Fitting a nanobody to an archaeal nucleotidyltransferase domain

How does a binder cover an oily patch that has charges all around it? The site here, on a nucleotidyltransferase domain-containing protein from Archaeoglobus, sets a strand rich in leucine and isoleucine beside helices carrying glutamate and arginine. A binder has to shield the hydrocarbon from water without leaving polar groups buried and unpartnered.

The target sequence is: MTTDVRAHTVDESEREKIVKKLTEVLRGKEEVIFAYLHGSFLTGNFRDVDVAVYLTESKDVSYELNLEVELKEILKLPVDVRILNSAPLSFRFNVIKNGLILFSRDERARSEFESKTISEYHDFAYFRKRYRREALGI

The starting nanobody is: EVQLVESGGGVVQPGGSLRLSCVASRISISFSNMAWYRQTPGNQRDWLATIYVAGDTNYADSVKGRFTVSRDNAKNTVYLQMNSLRPEDTALYYCRDDFRDYWGQGTLVTVSS

A model of the two together, with the target as the first chain:
């Protein structure tokens, strides 16, 4: 049985149209302060369009699922939505490091979010590296 | 090799205007956030403006209302229109691909009477 889980490839013109439409939809949602595009859509073949959003206040998983359905209907592509406000540290850092910011309605808030995430990540990495060296001998 | 090449710098009187261009090669800017920075001797580079992939823009307060960033993806080019230039705008101006972290070599702008 063949699973129809297909990696997608789009040309540059189609990619630009997808990004413009995605940005338009997200910008129209007042609760979305800023958003990133991340994952394999940025680099070539992709299974999903991966989107990370930072909201005025954290919301539950139903927000993510509802937005995914809406975006899939509009884009005609699978979409994965993740809320950044309480996402795991390593995910937040990966999105900041490797993602593409789509828009921001509050650059001070975005700068603070990025600075805090980077600082937390560096503190975590330092502690983990020191613990491994001192406790585990590696 | 990837290159970003700035041009359009020169000498201009206070109150004048210049338009800088940044042409990219070996990469497409269509899927990137592009930015302009400037640097004076002995100082760090200052961010000026960003144009995002979908066309939104943000500006540093020091240039807001005077500078305009734009892009022409078909020409693989980013522009910085600089109006109402002041002596403190004298600097080396750099283009940057903020997503891929590529920098140009810079173009010099001198504002003096």
């Amino acid at each position: 049985m063949t699973t129809d889980v297909r990696a997608h490839t789009v040309d540059e013109s189609e990619r630009e149209k997808i990004v413009k439409k995605l940005t338009e939809v997200l910008r129209g949602k007042e609760e979305v302060i800023f958003a990133y595009l991340h994952g394999s859509f940025l680099t070539g073949n992709f299974r999903d369009v991966d989107v990370a959003v930072y909201l005025t206040e954290s919301k539950d998983v139903s927000y993510e699922l509802n937005l995914e359905v809406e975006l899939k209907e509009i884009l005609k592509l699978p979409v994965d939505v993740r809320i950044l406000n309480s996402a795991p540290l390593s995910f937040r850092f990966n999105v900041i490091k490797n993602g593409l910011i789509l828009f921001s309605r509050d650059e001070r808030a975005r700068s603070e979010f990025e600075s805090k995430t980077i600082s937390e990540y560096h503190d975590f990495a330092y502690f983990r590296k020191r613990y491994r060296r001192e406790a585990l001998g590696i | 090799e990837v290159q970003l090449v700035e041009s359009g710098g020169g000498v201009v009187q206070p109150g004048g205007s210049l338009r800088l261009s940044c042409v990219a090669s070996r990469i497409s800017i269509s899927f990137s956030n592009m930015a302009w920075y400037r640097q004076t001797p002995g100082n760090q580079r200052d961010w000026l403006a960003t144009i995002y992939v979908a066309g939104d823009t943000n500006y540093a307060d020091s240039v807001k209302g005077r500078f305009t960033v734009s892009r022409d993806n078909a020409k693989n080019t980013v522009y910085l229109q600089m109006n109402s230039l002041r002596p403190e705008d004298t600097a080396l101006y750099y283009c940057r691909d903020d997503f891929r972290d590529y920098w140009g070599q810079g173009t010099l702008v001198t504002v003096s009477s």

Numbering runs sequentially along each chain and follows no antibody scheme. All structures and binding outcomes here are computed, and none is measured. Each step changes the binder and is compared with the best design so far.

We begin with N33I in CDR1, where the asparagine touches the target's L100 and hydrogen-bonds to the backbone of I101. Predicted binding drops sharply, and the variant has no reliable placement on the target. Isoleucine looks suited to these oily neighbors, but it probably leaves the backbone without its partner.

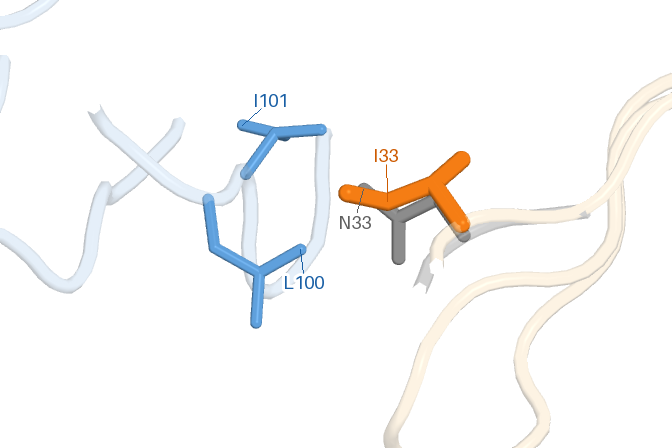
N33I laid onto the earlier pose near L100 and I101, with the old side chain gray, the new one orange and target residues blue. Here and below, any dashes link polar atoms that lie close in one sampled model; the description keeps to bonds found in a majority of the models.

Next is Y52R in CDR2. The tyrosine lies against the target's I101 and hydrogen-bonds to E107. The variant shows greatly reduced predicted binding, with no trustworthy pose. Arginine could in principle pair with E107, but it may be a poor substitute for a ring resting on I101.

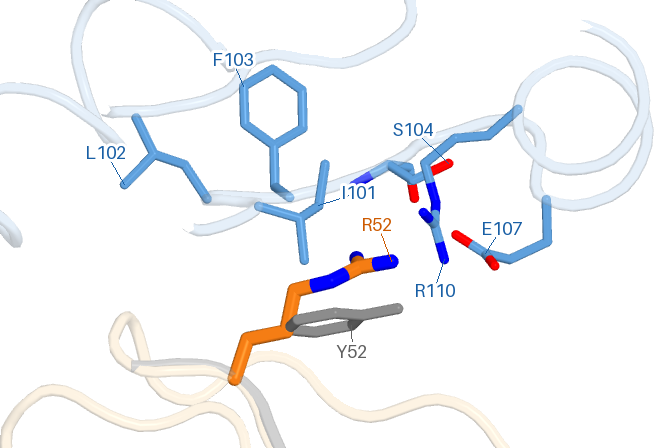
Y52R laid onto the earlier pose beside target residues I101, E107 and R110.

F31V changes a CDR1 phenylalanine nestled among the target's R15, V19, L37, F41, L42 and L100. This variant is predicted to bind far worse, and its position is uncertain. Short, branched valine probably cannot reach enough of that surface.

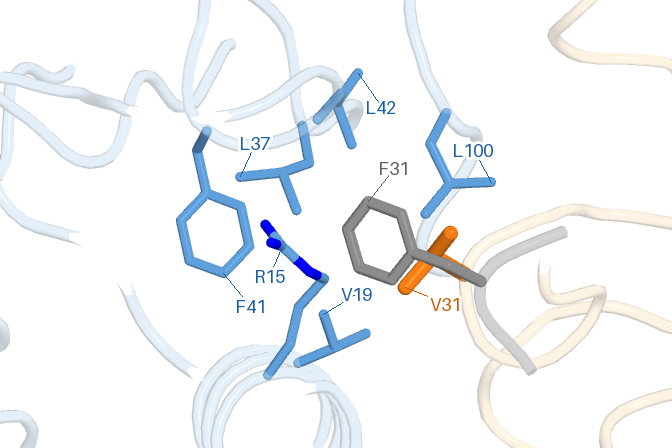
F31V among target residues R15, V19, L37, F41, L42 and L100.

D56R reverses the charge of a CDR2 aspartate that forms a salt bridge with the target's R27. The modelled association seems to deteriorate badly, again without a dependable pose. Attraction to R27 has likely become repulsion.

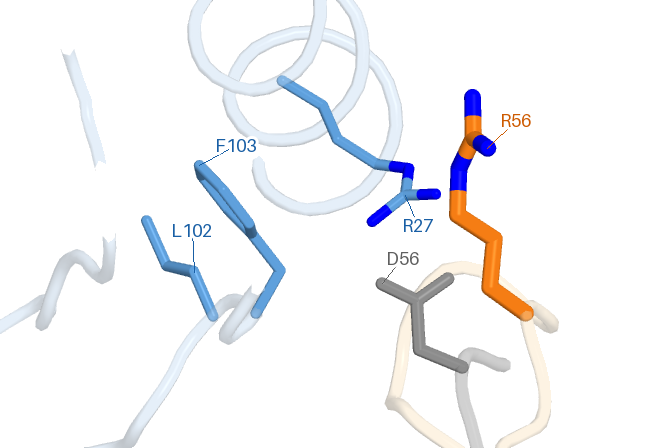
D56R near target residues R27, L102 and F103.

The next step pairs F31M, at that same phenylalanine, with N58G, at a CDR2 asparagine resting on the target's E107. Predicted binding improves, and both changes are kept. M31 touches R15, E16 and V19, while G58 only grazes E107. The binder's Y52 now leans on E107, though its S28 and N73 lose hydrogen bonds to E12 and E16. Glycine may make room for the tyrosine, and methionine offers flexible reach, but this step cannot separate the two.

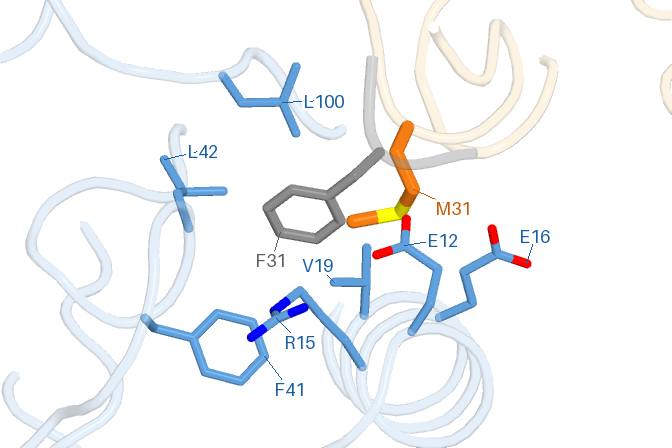
F31M with nearby target residues including R15, E16, V19 and L100.

V53T and F99Y each add a hydroxyl. V53, in CDR2, touches the target's L100, and F99, in CDR3, covers L42, G99 and L100. The variant shows much weaker predicted binding. T53 touches V19 instead, Y99 keeps the same neighbors, and the binder's Y52 no longer leans on E107. Polar groups may be costly on this oily surface, but either change could be responsible.

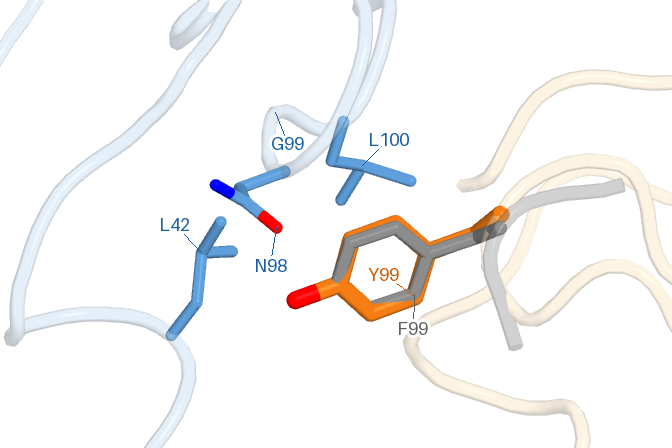
F99Y beside target residues L42, N98, G99 and L100.

Y52D replaces the tyrosine, which now contacts the target's I101, S104 and E107 and hydrogen-bonds to the last. The variant is expected to bind far worse and cannot be placed with confidence. Aspartate would bring a like charge near E107. Since both charges fare badly here, losing the ring is the likely common cause.

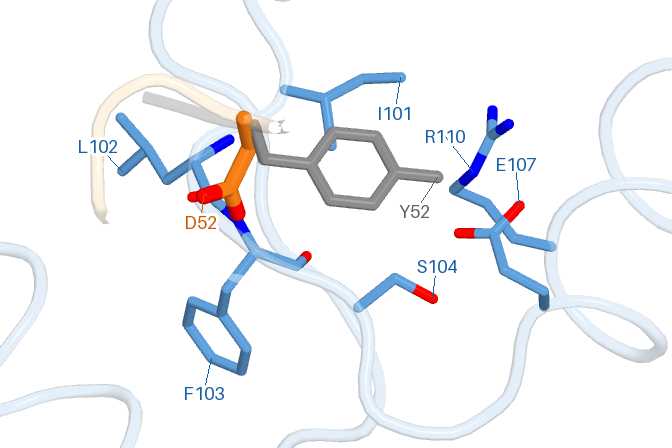
Y52D laid onto the earlier pose near target residues I101, S104, E107 and R110.

S28R changes a CDR1 serine that just brushes the target's E16. The predicted association seems to improve, so R28 is carried forward. The arginine also makes only marginal contact with E16, so the contacts don't explain the gain. Longer-range attraction to this acidic stretch of the target is one possibility.

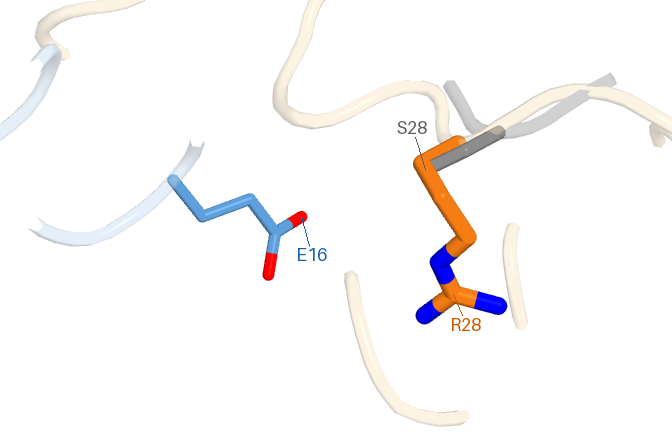
S28R near the target's E16.

M31Y and Y52R come together. The methionine touches the target's R15, E16 and V19, while the tyrosine lies on I101 and E107 and hydrogen-bonds to E107 and R110. Predicted binding falls steeply. The binder adopts a different pose, with Y31 at T3 and R52 forming salt bridges to E64 and E68, close to the like-charged R82. Y52R did badly alone, so we learn little about Y31.

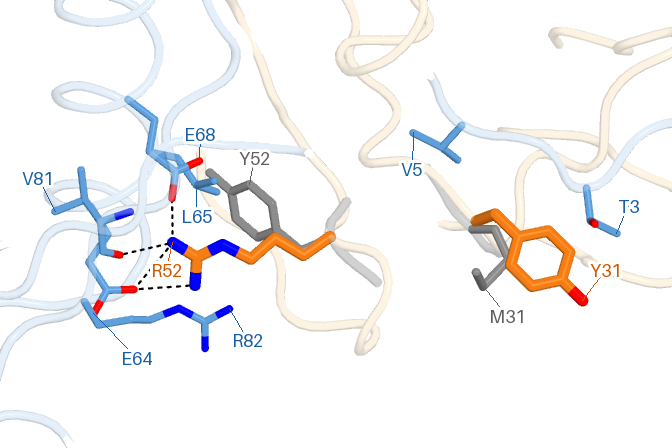
Y52R and M31Y, with the old binder laid onto the new pose, near target residues T3, E64, E68 and R82.

F99W enlarges the ring covering the target's L42, G99 and L100. The variant shows essentially unchanged predicted binding, and F99 stays. Tryptophan keeps L42 and L100 and trades the G99 contact for a hydrogen bond to the backbone of N98, apparently an even exchange.

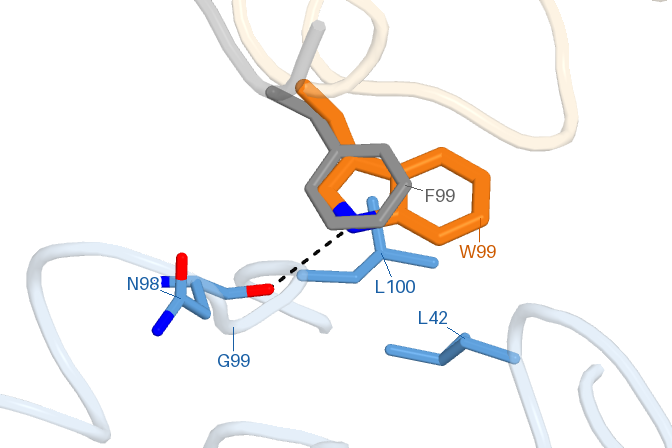
F99W beside target residues L42, N98, G99 and L100.

R28S restores the serine where arginine skims the target's E16, and V53I lengthens a valine now touching L100 and L102. This variant is predicted to bind much worse. S28 hydrogen-bonds to E12, I53 touches V19 and L100, and the binder's A54 loses its backbone hydrogen bond with L102. Giving up R28 probably costs something, and isoleucine may also lift CDR2 off the strand.

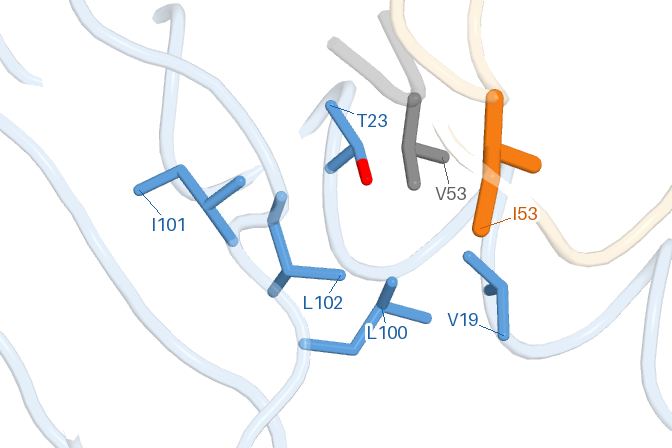
V53I among target residues V19, T23, L100, I101 and L102.

S30N changes a CDR1 serine that hydrogen-bonds to the target's E16. The modelled association seems to strengthen, and N30 joins the best design so far. Asparagine keeps that bond, and the binder's A54 gains contact with F103. The longer side chain may let the loops settle more comfortably, though the link is indirect.

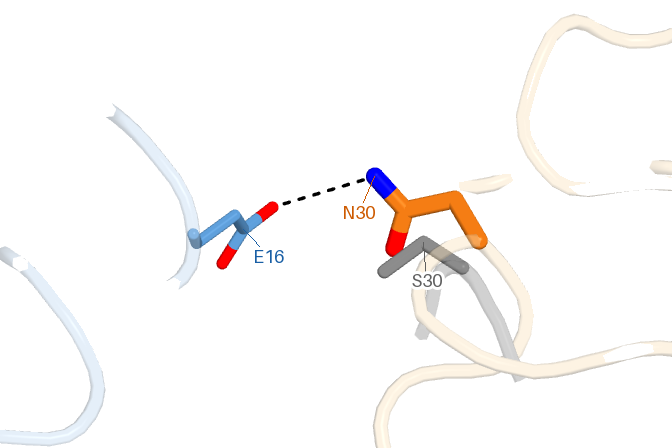
S30N beside the target's E16.

D56Y replaces the aspartate, which now rests on the target's F103 and hydrogen-bonds to the backbone of S104. Predicted binding is reduced. The pose shifts, Y56 lies against T23 and R27, and the binder's Y52 loses its hydrogen bond to R110. Like arginine earlier, tyrosine is large and lacks the carboxylate that seems to suit this spot.

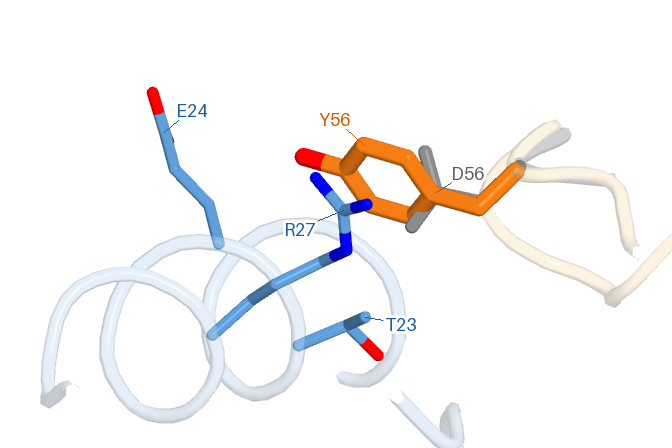
D56Y, with the old binder laid onto the new pose, near target residues T23, E24 and R27.

Now V53M accompanies D56Y, replacing the valine on the target's L100 and L102 along with the aspartate at F103 and S104. The variant shows greatly reduced predicted binding. In a shifted pose, M53 reaches E16 and V19, Y56 again meets T23 and R27, and the binder's M31 loses V19. The drop exceeds that of D56Y alone, suggesting that methionine adds its own penalty.

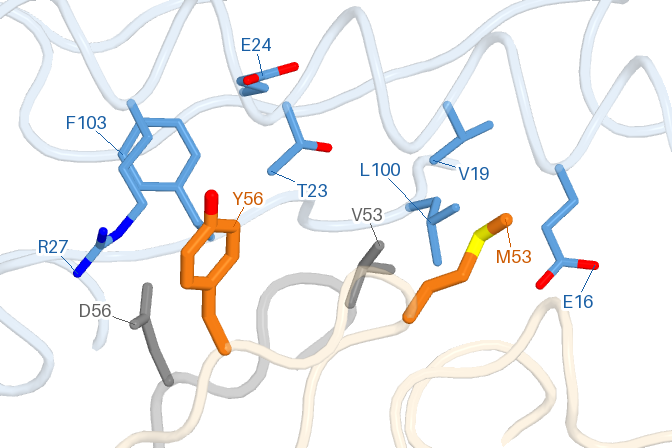
V53M and D56Y near target residues including E16, V19, T23 and R27.

G58N puts asparagine back where glycine hardly meets the target's E107. The variant is predicted to bind far worse. N58 presses against E107, while the binder's Y52 stops leaning on it and N33 no longer rests on I101. This isolates half of the earlier paired change and suggests that glycine helps by leaving room for the tyrosine.

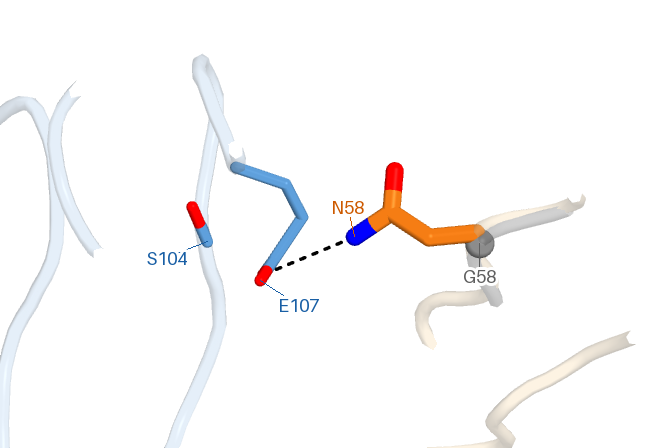
G58N, with the old binder laid onto the new pose, near target residues S104 and E107.

G58N is then combined with F99W, changing the glycine near the target's E107 and the ring over L42, G99 and L100. The predicted association seems to weaken greatly. N58 only grazes E107 this time, and W99 touches L42 and L100. These contacts explain little, but the single changes point to N58 as the likelier cause.

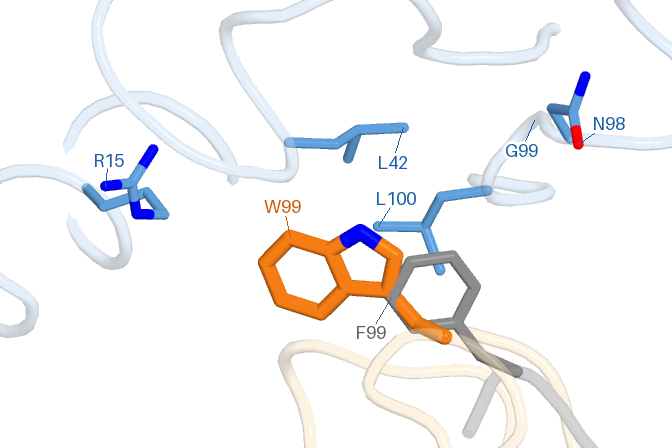
F99W near target residues R15, L42, N98, G99 and L100.

V53M comes alone, replacing the valine against the target's L100 and L102. Predicted binding is sharply reduced. Methionine keeps both neighbors, adds V19 and L37, and makes a backbone hydrogen bond with I101. However, the binder's A54 loses R27 and D56 loses its bond to S104. The extra contacts apparently come at the price of unseating the rest of the loop.

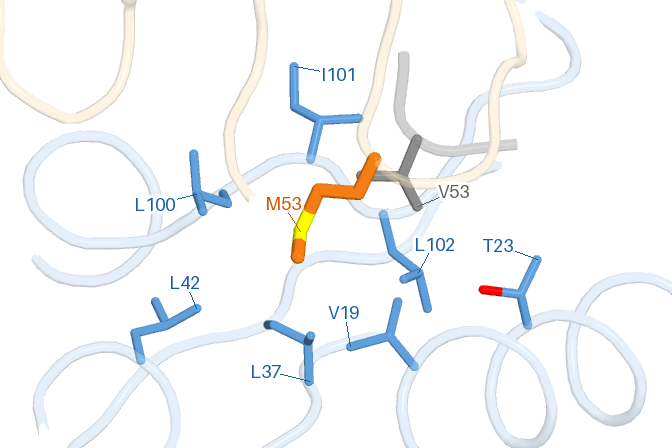
V53M among target residues including V19, L37, L100, I101 and L102.

N33K changes the asparagine that touches the target's I101 and hydrogen-bonds to its backbone. The variant shows far weaker predicted binding and no reliable pose. Lysine can donate hydrogen bonds, but it is long and charged. Together with N33I, this suggests that the position needs a compact, neutral, polar group.

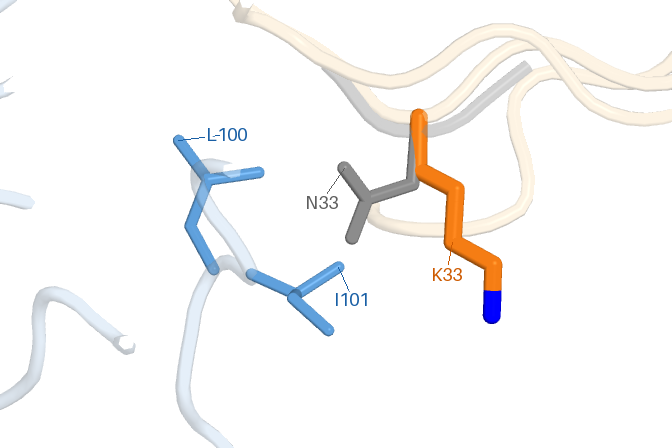
N33K near target residues L100 and I101.

The best design overall carries S28R, S30N, F31M and N58G. It is predicted to bind far better than the start, and its interface is modelled with confidence.

Its sequence is: EVQLVESGGGVVQPGGSLRLSCVASRIRINMSNMAWYRQTPGNQRDWLATIYVAGDTGYADSVKGRFTVSRDNAKNTVYLQMNSLRPEDTALYYCRDDFRDYWGQGTLVTVSS

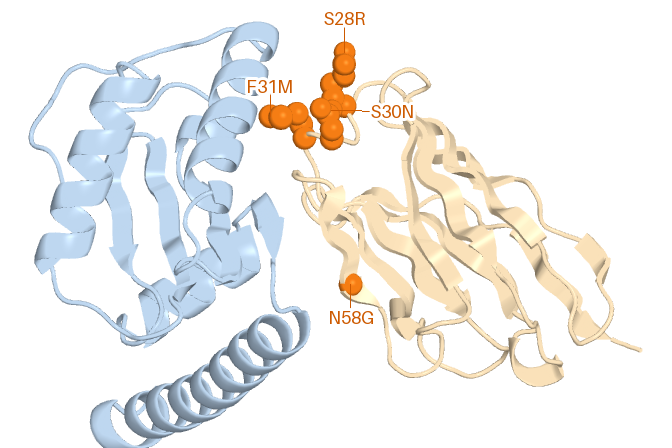
The final complex, with the target pale blue, the binder pale orange and the side chains that differ from the start as orange spheres.

The predictions favor a binder that fits closely along the target's strand from L100 to S104. Binder residues N33, A54 and D56 supply hydrogen bonds to its backbone, with a compact amide preferred at 33 and a small acid at 56. Y52 provides a ring for the target's I101 and hydrogen bonds to E107 and R110, apparently helped by glycine at 58. Valine suits position 53, and phenylalanine at 99 covers L42 and L100, with tryptophan tolerated there.

Along the target's helix from R15 to V19, the predictions favor a hydrophobic side chain with reach at binder position 31, asparagine at 30 to bond with E16, and arginine at 28. They disfavor a charge at 52, isoleucine or lysine at 33, valine at 31, added bulk at 53 or 56, and asparagine at 58, even when the substitution brings new contacts of its own.